Biochemist: The target is small ribosomal subunit protein bS6 from Candidatus Levybacteria: MRKYQLVVVLKPDLKKDQKDKLFTDVKKLMGNVSGDKLESLGEKKLSYPIKRERRGEFAVLAFEADNIAQDFNKRIGIKEEVLRHLLVRN

The starting nanobody is: QVQLVETGGGLVQPGGSLRLSCTASGFTVSDYIMTWYRQAPGKQRELVAVIYDDRGRTNYTDSVRGRFTISRDNTKNMVYLQMNSLKPEDTAVYYCNVLFGESWGQGTQVTVSS

Here is the predicted structure of the unmutated complex.
Amino acid sequence: MRKYQLVVVLKPDLKKDQKDKLFTDVKKLMGNVSGDKLESLGEKKLSYPIKRERRGEFAVLAFEADNIAQDFNKRIGIKEEVLRHLLVRN
Amino acid sequence: QVQLVETGGGLVQPGGSLRLSCTASGFTVSDYIMTWYRQAPGKQRELVAVIYDDRGRTNYTDSVRGRFTISRDNTKNMVYLQMNSLKPEDTAVYYCNVLFGESWGQGTQVTVSS
């Protein structure tokens, strides 16, 4: 098992149920993950507009997995709620 | 205008240390998540370190964990990368940036060779 962090920038006005569903979907796209912890870094300014947003909600999902699905980066990138993402392998 | 100037690179023997500095202008580093990236010849730019906040939340790519330390000085609007136990595979041009930023400085060359 390896430790990972997924940093995401979300649209600033998502409701709680939209965020809960989003992260359920994101974990499914990763494959078999465990020990996940979600921590909000709050709403922050963007250095440039993304999808017409000048602010985003930054969050870090920490988790463990043996591997991450090869197409994960492509599939999360299509999510309308996700402005940016970065997967960091610890 | 947003500007990032990296300094502190050089030639160093394996096992040596360097401290890279990043001077930011046109924005306040404490408002953003700051990063260091590196790019070796013929390779894609890769993340090295990230500093999420001033409360010690940082992360590193596997290959530098335990050897490199990212920090910042908000009063000087600067970001640092302390690089210890340098290896030949650390040879690259190093860049600082805002996380997801699109404006890059010239970078600073680090060469680790005997």

Structural biologist: Every structure and outcome here is a computed prediction, plausible but unconfirmed by measurement.

Biochemist: Numbering each chain sequentially, binder D53 in CDR2 has no steady target contact. Does D to N at position 53 make a better binder?

Structural biologist: No, a far poorer one is predicted, with no reliable pose. Direct contacts don't explain the loss.

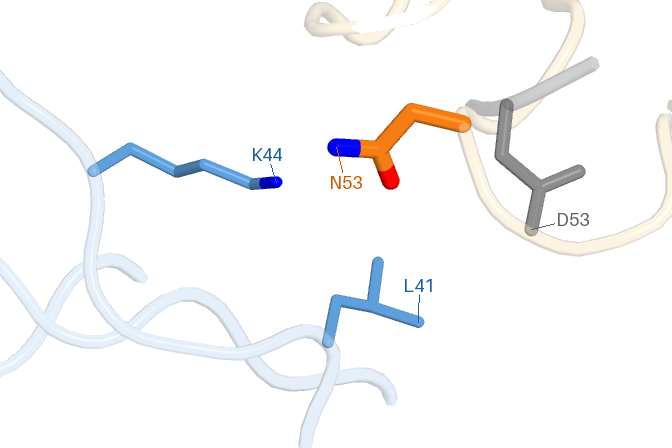
D to N at position 53, with the old side chain gray, the new one orange, and target L41 and K44 blue. Dashes in these pictures mark polar contacts in a single prediction; the text goes by what most predictions agree on, which may be fewer bonds.

Biochemist: In CDR3, G101 grazes target S47. Should I expect G to S at position 101 to boost binding?

Structural biologist: No, expect about the same. Serine finds no lasting partner, and the baseline keeps glycine.

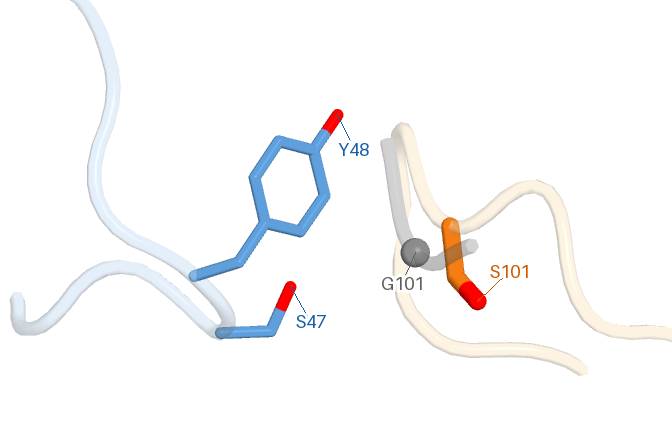
G to S at position 101, with target S47 and Y48.

Biochemist: Binder E102 lies against target Y48 and hydrogen-bonds to it. Would I regret ordering E to L at position 102?

Structural biologist: Probably; predicted binding gets far worse, and the placement becomes uncertain. Leucine may be too nonpolar for this spot.

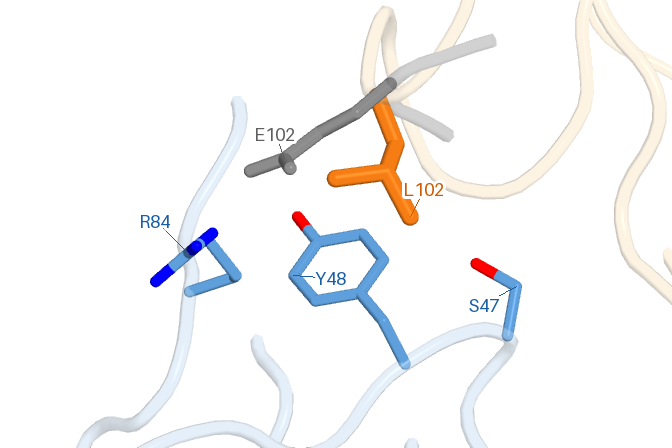
E to L at position 102, overlaid on the earlier pose, with target Y48 and R84.

Biochemist: Binder R57 forms a salt bridge with target E39, while V98 and G101 brush target S47. Together, are R to K at position 57, V to A at 98 and G to A at 101 harmful or helpful?

Structural biologist: Harmful, in the model. No dependable pose emerges, and I can't single out one change.

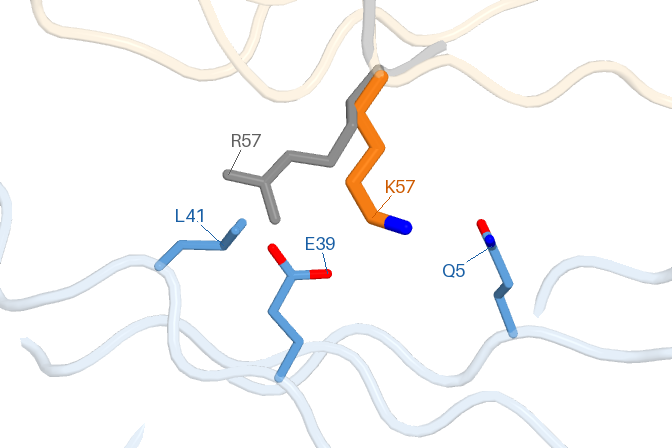
R to K at position 57, with target Q5, E39 and L41.

Biochemist: Binder I33 rests on target F58, N59 hydrogen-bonds to target Q5 and N90, and V98 grazes target S47. How do I to P at position 33, N to H at 59 and V to T at 98 affect affinity?

Structural biologist: Predicted affinity is about unchanged, so the baseline stays. P33 still meets target F58, H59 meets target V88, and T98 has no steady partner. Binder L99 gains packing against target V7 and L86, perhaps offsetting binder D31's lost salt bridge to target K45.

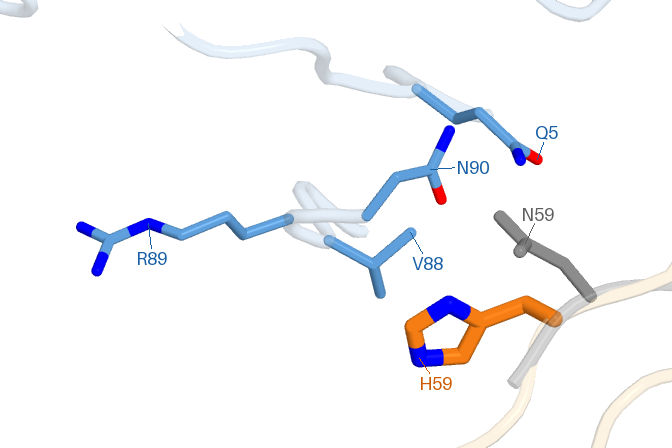
N to H at position 59, with target Q5, V88 and N90.

Biochemist: Binder F100 nestles against target V9, R84, H85 and L86, its backbone hydrogen-bonding to target Y48. Does the mutant with F to D at position 100 beat the baseline?

Structural biologist: No, it's predicted to be poorer, without a clear pose. A small charged group probably can't replace a ring on that largely nonpolar patch.

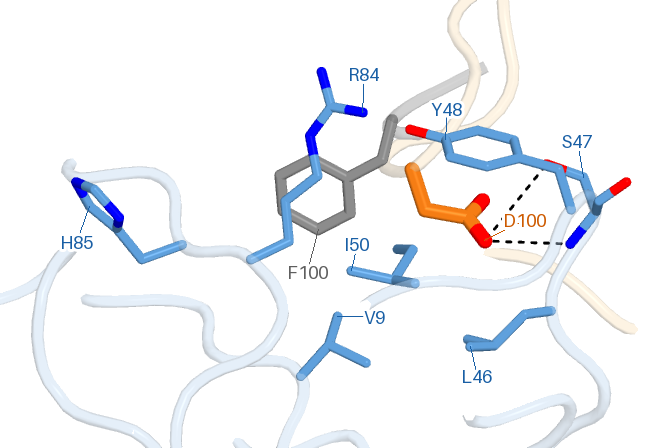
F to D at position 100, with target V9, Y48, R84 and H85.

Biochemist: Should I expect a boost from Y to F at position 32, F to Y at 100 and G to V at 101? F100 occupies that patch, while binder Y32 leans on target S47 and G101 skims it.

Structural biologist: No, expect a steep decline. The binder has no convincing placement. A lost hydroxyl, an added one or crowding at 101 could each contribute.

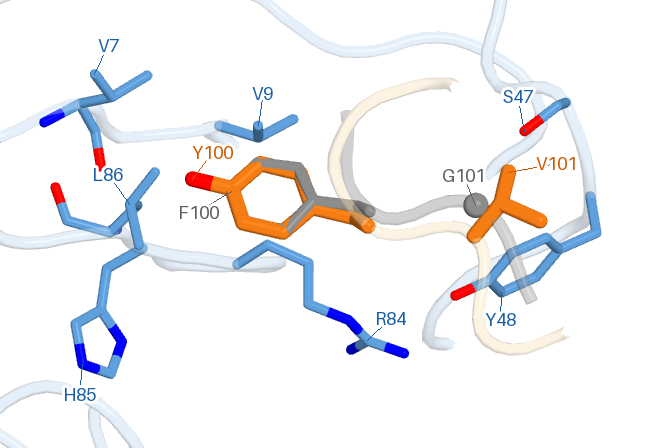
F to Y at position 100 and G to V at 101, with target V9, S47 and L86.

Biochemist: Starting from those same contacts, would I regret Y to F at position 32, F to L at 100 and G to I at 101?

Structural biologist: Probably; modelled binding worsens, and the pose is again unresolved. Hydrophobicity alone seems insufficient across these positions.

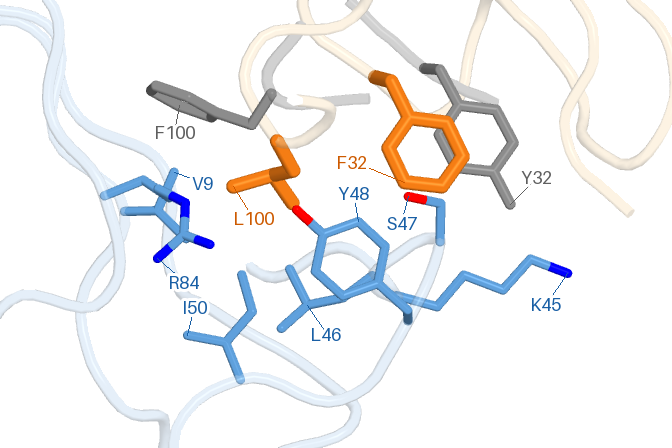
F to L at position 100 and Y to F at 32, with target V9, S47 and Y48.

Biochemist: Is G to D at position 101, where glycine just reaches target S47, harmful or helpful?

Structural biologist: Helpful, by prediction, and this becomes the baseline. D101 hydrogen-bonds to target S47, and binder F100 gains contact with target F58. The carboxylate probably anchors the loop through a bond that serine didn't supply.

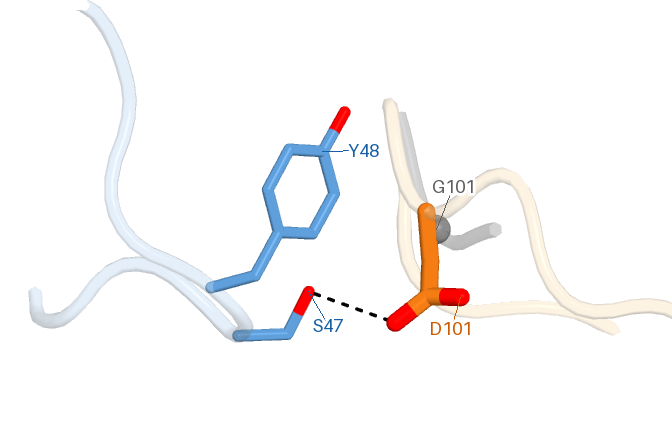
G to D at position 101, with target S47 and Y48.

Biochemist: In CDR2, Y52 hydrogen-bonds to target Q5 and covers target V7, L41 and V60; binder V50 and T58 lack steady contacts. How do V to M at position 50, Y to I at 52 and T to K at 58 affect affinity?

Structural biologist: They raise predicted affinity, and all carry forward. M50 reaches target L86 and V88, I52 makes only glancing contact, and K58 has no steady partner. Binder N59 adds contacts with target V88 and R89, and D31 with target K44, while binder Y32 and I33 lose some packing. Methionine's reach toward a hydrophobic strand may help, but its contribution isn't isolated.

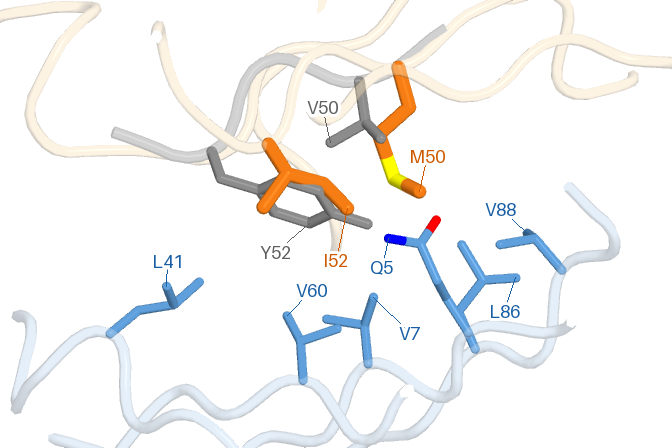
Y to I at position 52 and V to M at 50, with target Q5, L41, L86 and V88.

Biochemist: In CDR1, I33 now sits against target L41. Does I to V at position 33 make a better binder?

Structural biologist: No, a poorer one is predicted. Valine, a carbon shorter, scarcely reaches L41, which probably loosens the packing.

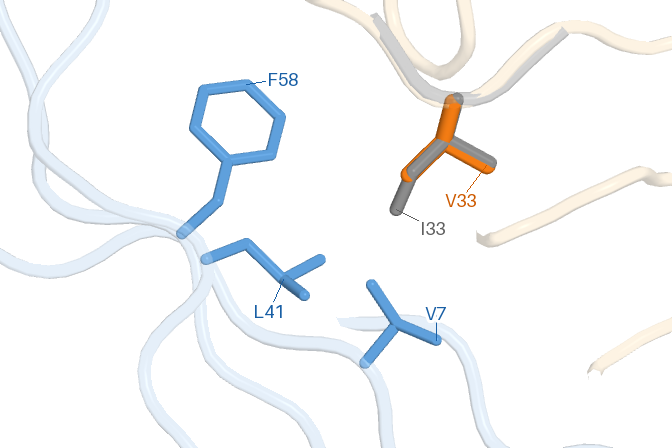
I to V at position 33, with target V7, L41 and F58.

Biochemist: Binder R57 pairs with target E39. Should I expect R to Q at position 57 to boost binding?

Structural biologist: No, expect a decline. Glutamine hydrogen-bonds to target Q5, but the salt bridge is gone and binder D53 now lies near target E39, where the negative charges probably repel.

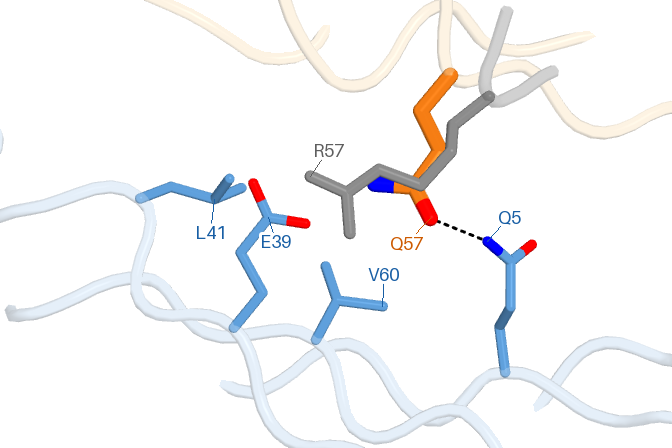
R to Q at position 57, with target Q5 and E39.

Biochemist: Binder E102 now has a salt bridge to target R84, besides its packing and hydrogen bond with target Y48. Would I regret E to R at position 102?

Structural biologist: No, predicted binding improves, making this the baseline. Arginine keeps only the packing against Y48, so the contacts don't explain the gain. Given the leucine result, a long side chain with a polar tip may suit this site.

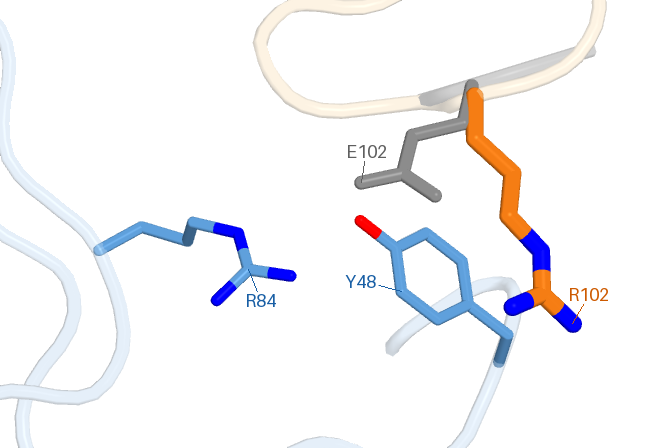
E to R at position 102, with target Y48 and R84.

Biochemist: Binder I52 skims target Q5, L41 and V60, R57 pairs with target E39, and N59 engages target Q5, V88 and R89. Are I to A at position 52, R to M at 57 and N to Y at 59 harmful or helpful?

Structural biologist: Very harmful, in the model. The binder shifts, putting A52 and M57 against target L41 and Y59 against target Q5. New backbone hydrogen bonds form with target K44 and K45, but binder M50 leaves target L86. Losing the polar links at 57 and 59 may contribute.

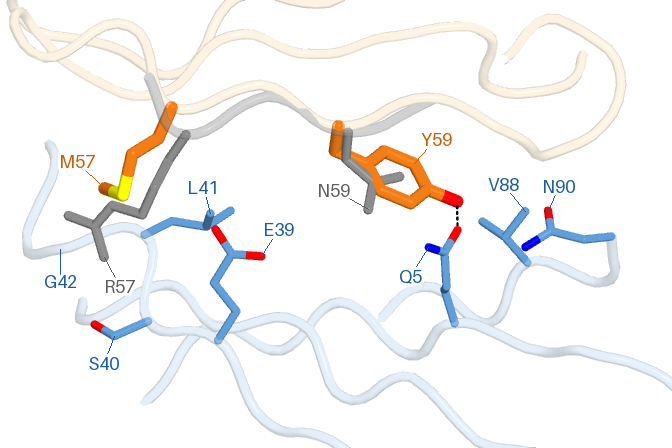
N to Y at position 59 and R to M at 57, with the old binder overlaid on the new pose beside target Q5, E39 and L41.

Biochemist: How does R to L at position 57 alone, replacing that partner of target E39, affect affinity?

Structural biologist: It sharply lowers predicted affinity. Leucine only brushes target Q5 and E39, binder D53 sits near that glutamate, and binder Y32 loses its hydrogen bond to target K45's backbone. A greasy side chain apparently can't substitute for the charge.

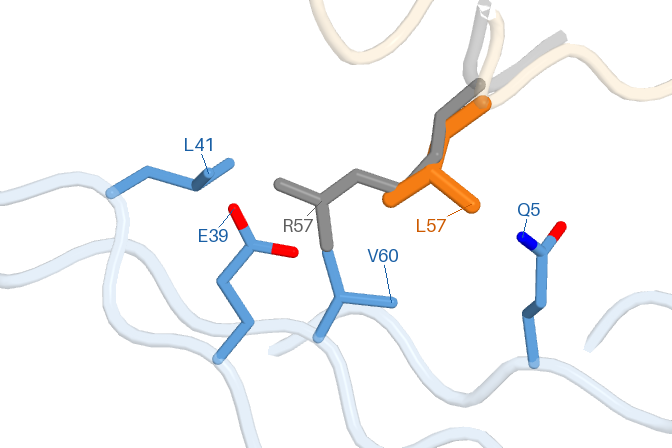
R to L at position 57, with target Q5, E39 and L41.

Biochemist: At the same salt bridge, does R to S at position 57 give a better binder than the baseline?

Structural biologist: No, it's predicted to be poorer. Serine hardly reaches target Q5. Binder N59 gains a hydrogen bond to target N90, but binder D53 again lies near target E39, probably unfavorably.

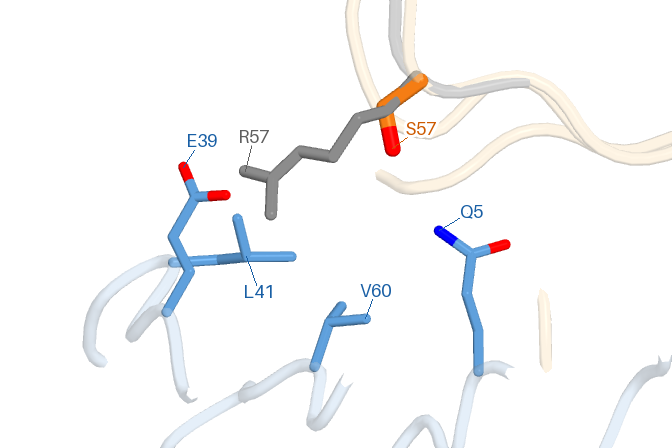
R to S at position 57, with target Q5 and E39.

Biochemist: Binder R55 and R57 both pair with target E39, and R102 rests on target Y48. Should I expect a boost from R to K at positions 55 and 57 with R to I at 102?

Structural biologist: No, expect a decline. K57 keeps its salt bridge and I102 its packing, but K55 disengages and binder D53 lies close to target E39. Arginine's broad charged group may hold that glutamate better, though position 102 could also matter.

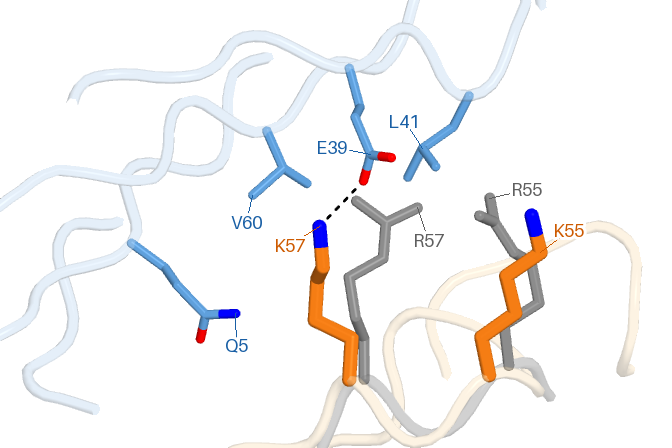
R to K at positions 55 and 57, with target Q5 and E39.

Biochemist: Binder M50 presses against target L86. Would I regret M to D at position 50?

Structural biologist: Probably; computed binding gets far worse. Aspartate only grazes target L86 and V88, and binder Y32 and N59 lose hydrogen bonds to the target's backbone. A short, charged side chain likely suits this hydrophobic surface poorly.

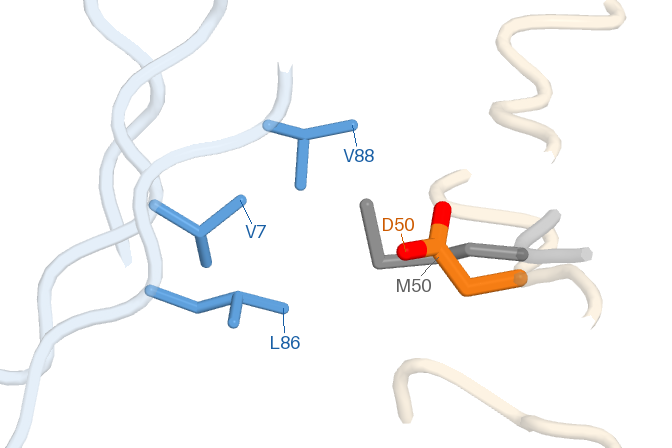
M to D at position 50, with target V7, L86 and V88.

Biochemist: Binder D31's backbone hydrogen-bonds to target K44, F100 fills the patch around target V9, and D101 bonds to target S47. How do D to Y at position 31, F to M at 100 and D to S at 101 affect affinity?

Structural biologist: They greatly lower predicted affinity, leaving no trustworthy pose. Losing the ring and the S47 bond is a plausible cause, but the changes can't be separated.

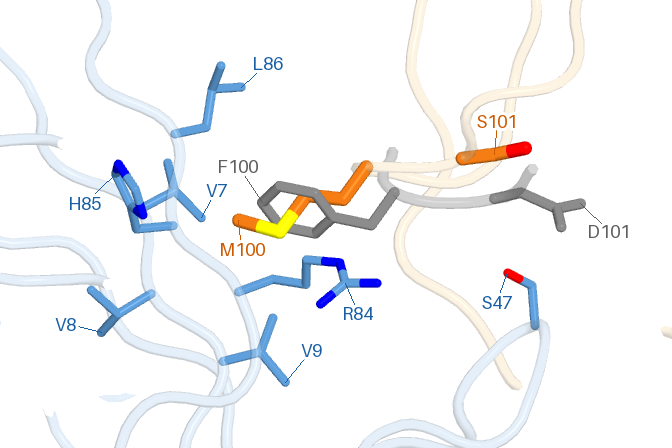
F to M at position 100 and D to S at 101, with target V9, S47 and L86.

Biochemist: Which design comes out best overall?

Structural biologist: The one carrying M50, I52, K58, D101 and R102, predicted to bind far better than the start, with a confidently modelled interface: QVQLVETGGGLVQPGGSLRLSCTASGFTVSDYIMTWYRQAPGKQRELVAMIIDDRGRKNYTDSVRGRFTISRDNTKNMVYLQMNSLKPEDTAVYYCNVLFDRSWGQGTQVTVSS

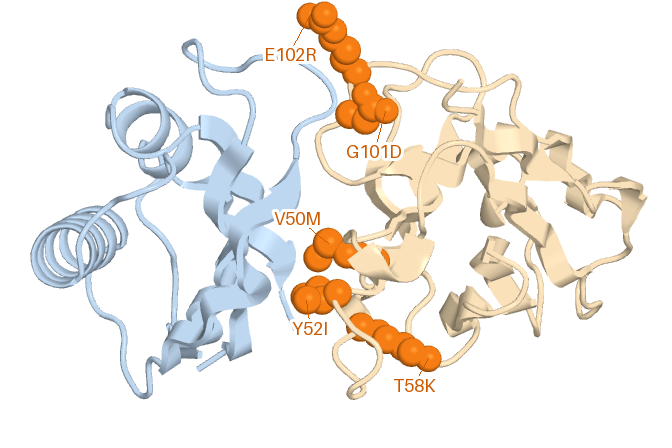
The final complex, with the target pale blue, the binder pale orange and side chains that differ from the start as orange spheres.

Biochemist: What does this target want from a binder?

Structural biologist: The predictions favor hydrophobic side chains long enough to reach its strands: F100 against target V7, V9 and R84 through L86, L99 against target V7 and L86, M50 against target L86, and I33 against target L41.

Around them, they favor polar partners: arginines at 55 and 57 for target E39, N59 for target Q5 and the backbone of R89, and D101 and R102 for the target loop's S47 and Y48. Binder D31 and Y32 hold target K44 and K45, while framework D62 pairs with target R89.

They argue against aspartate at 50 or 100, an uncharged residue at 57, valine at 33, leucine at 102 and asparagine at 53, even though the starting D53 has no steady contact with the target.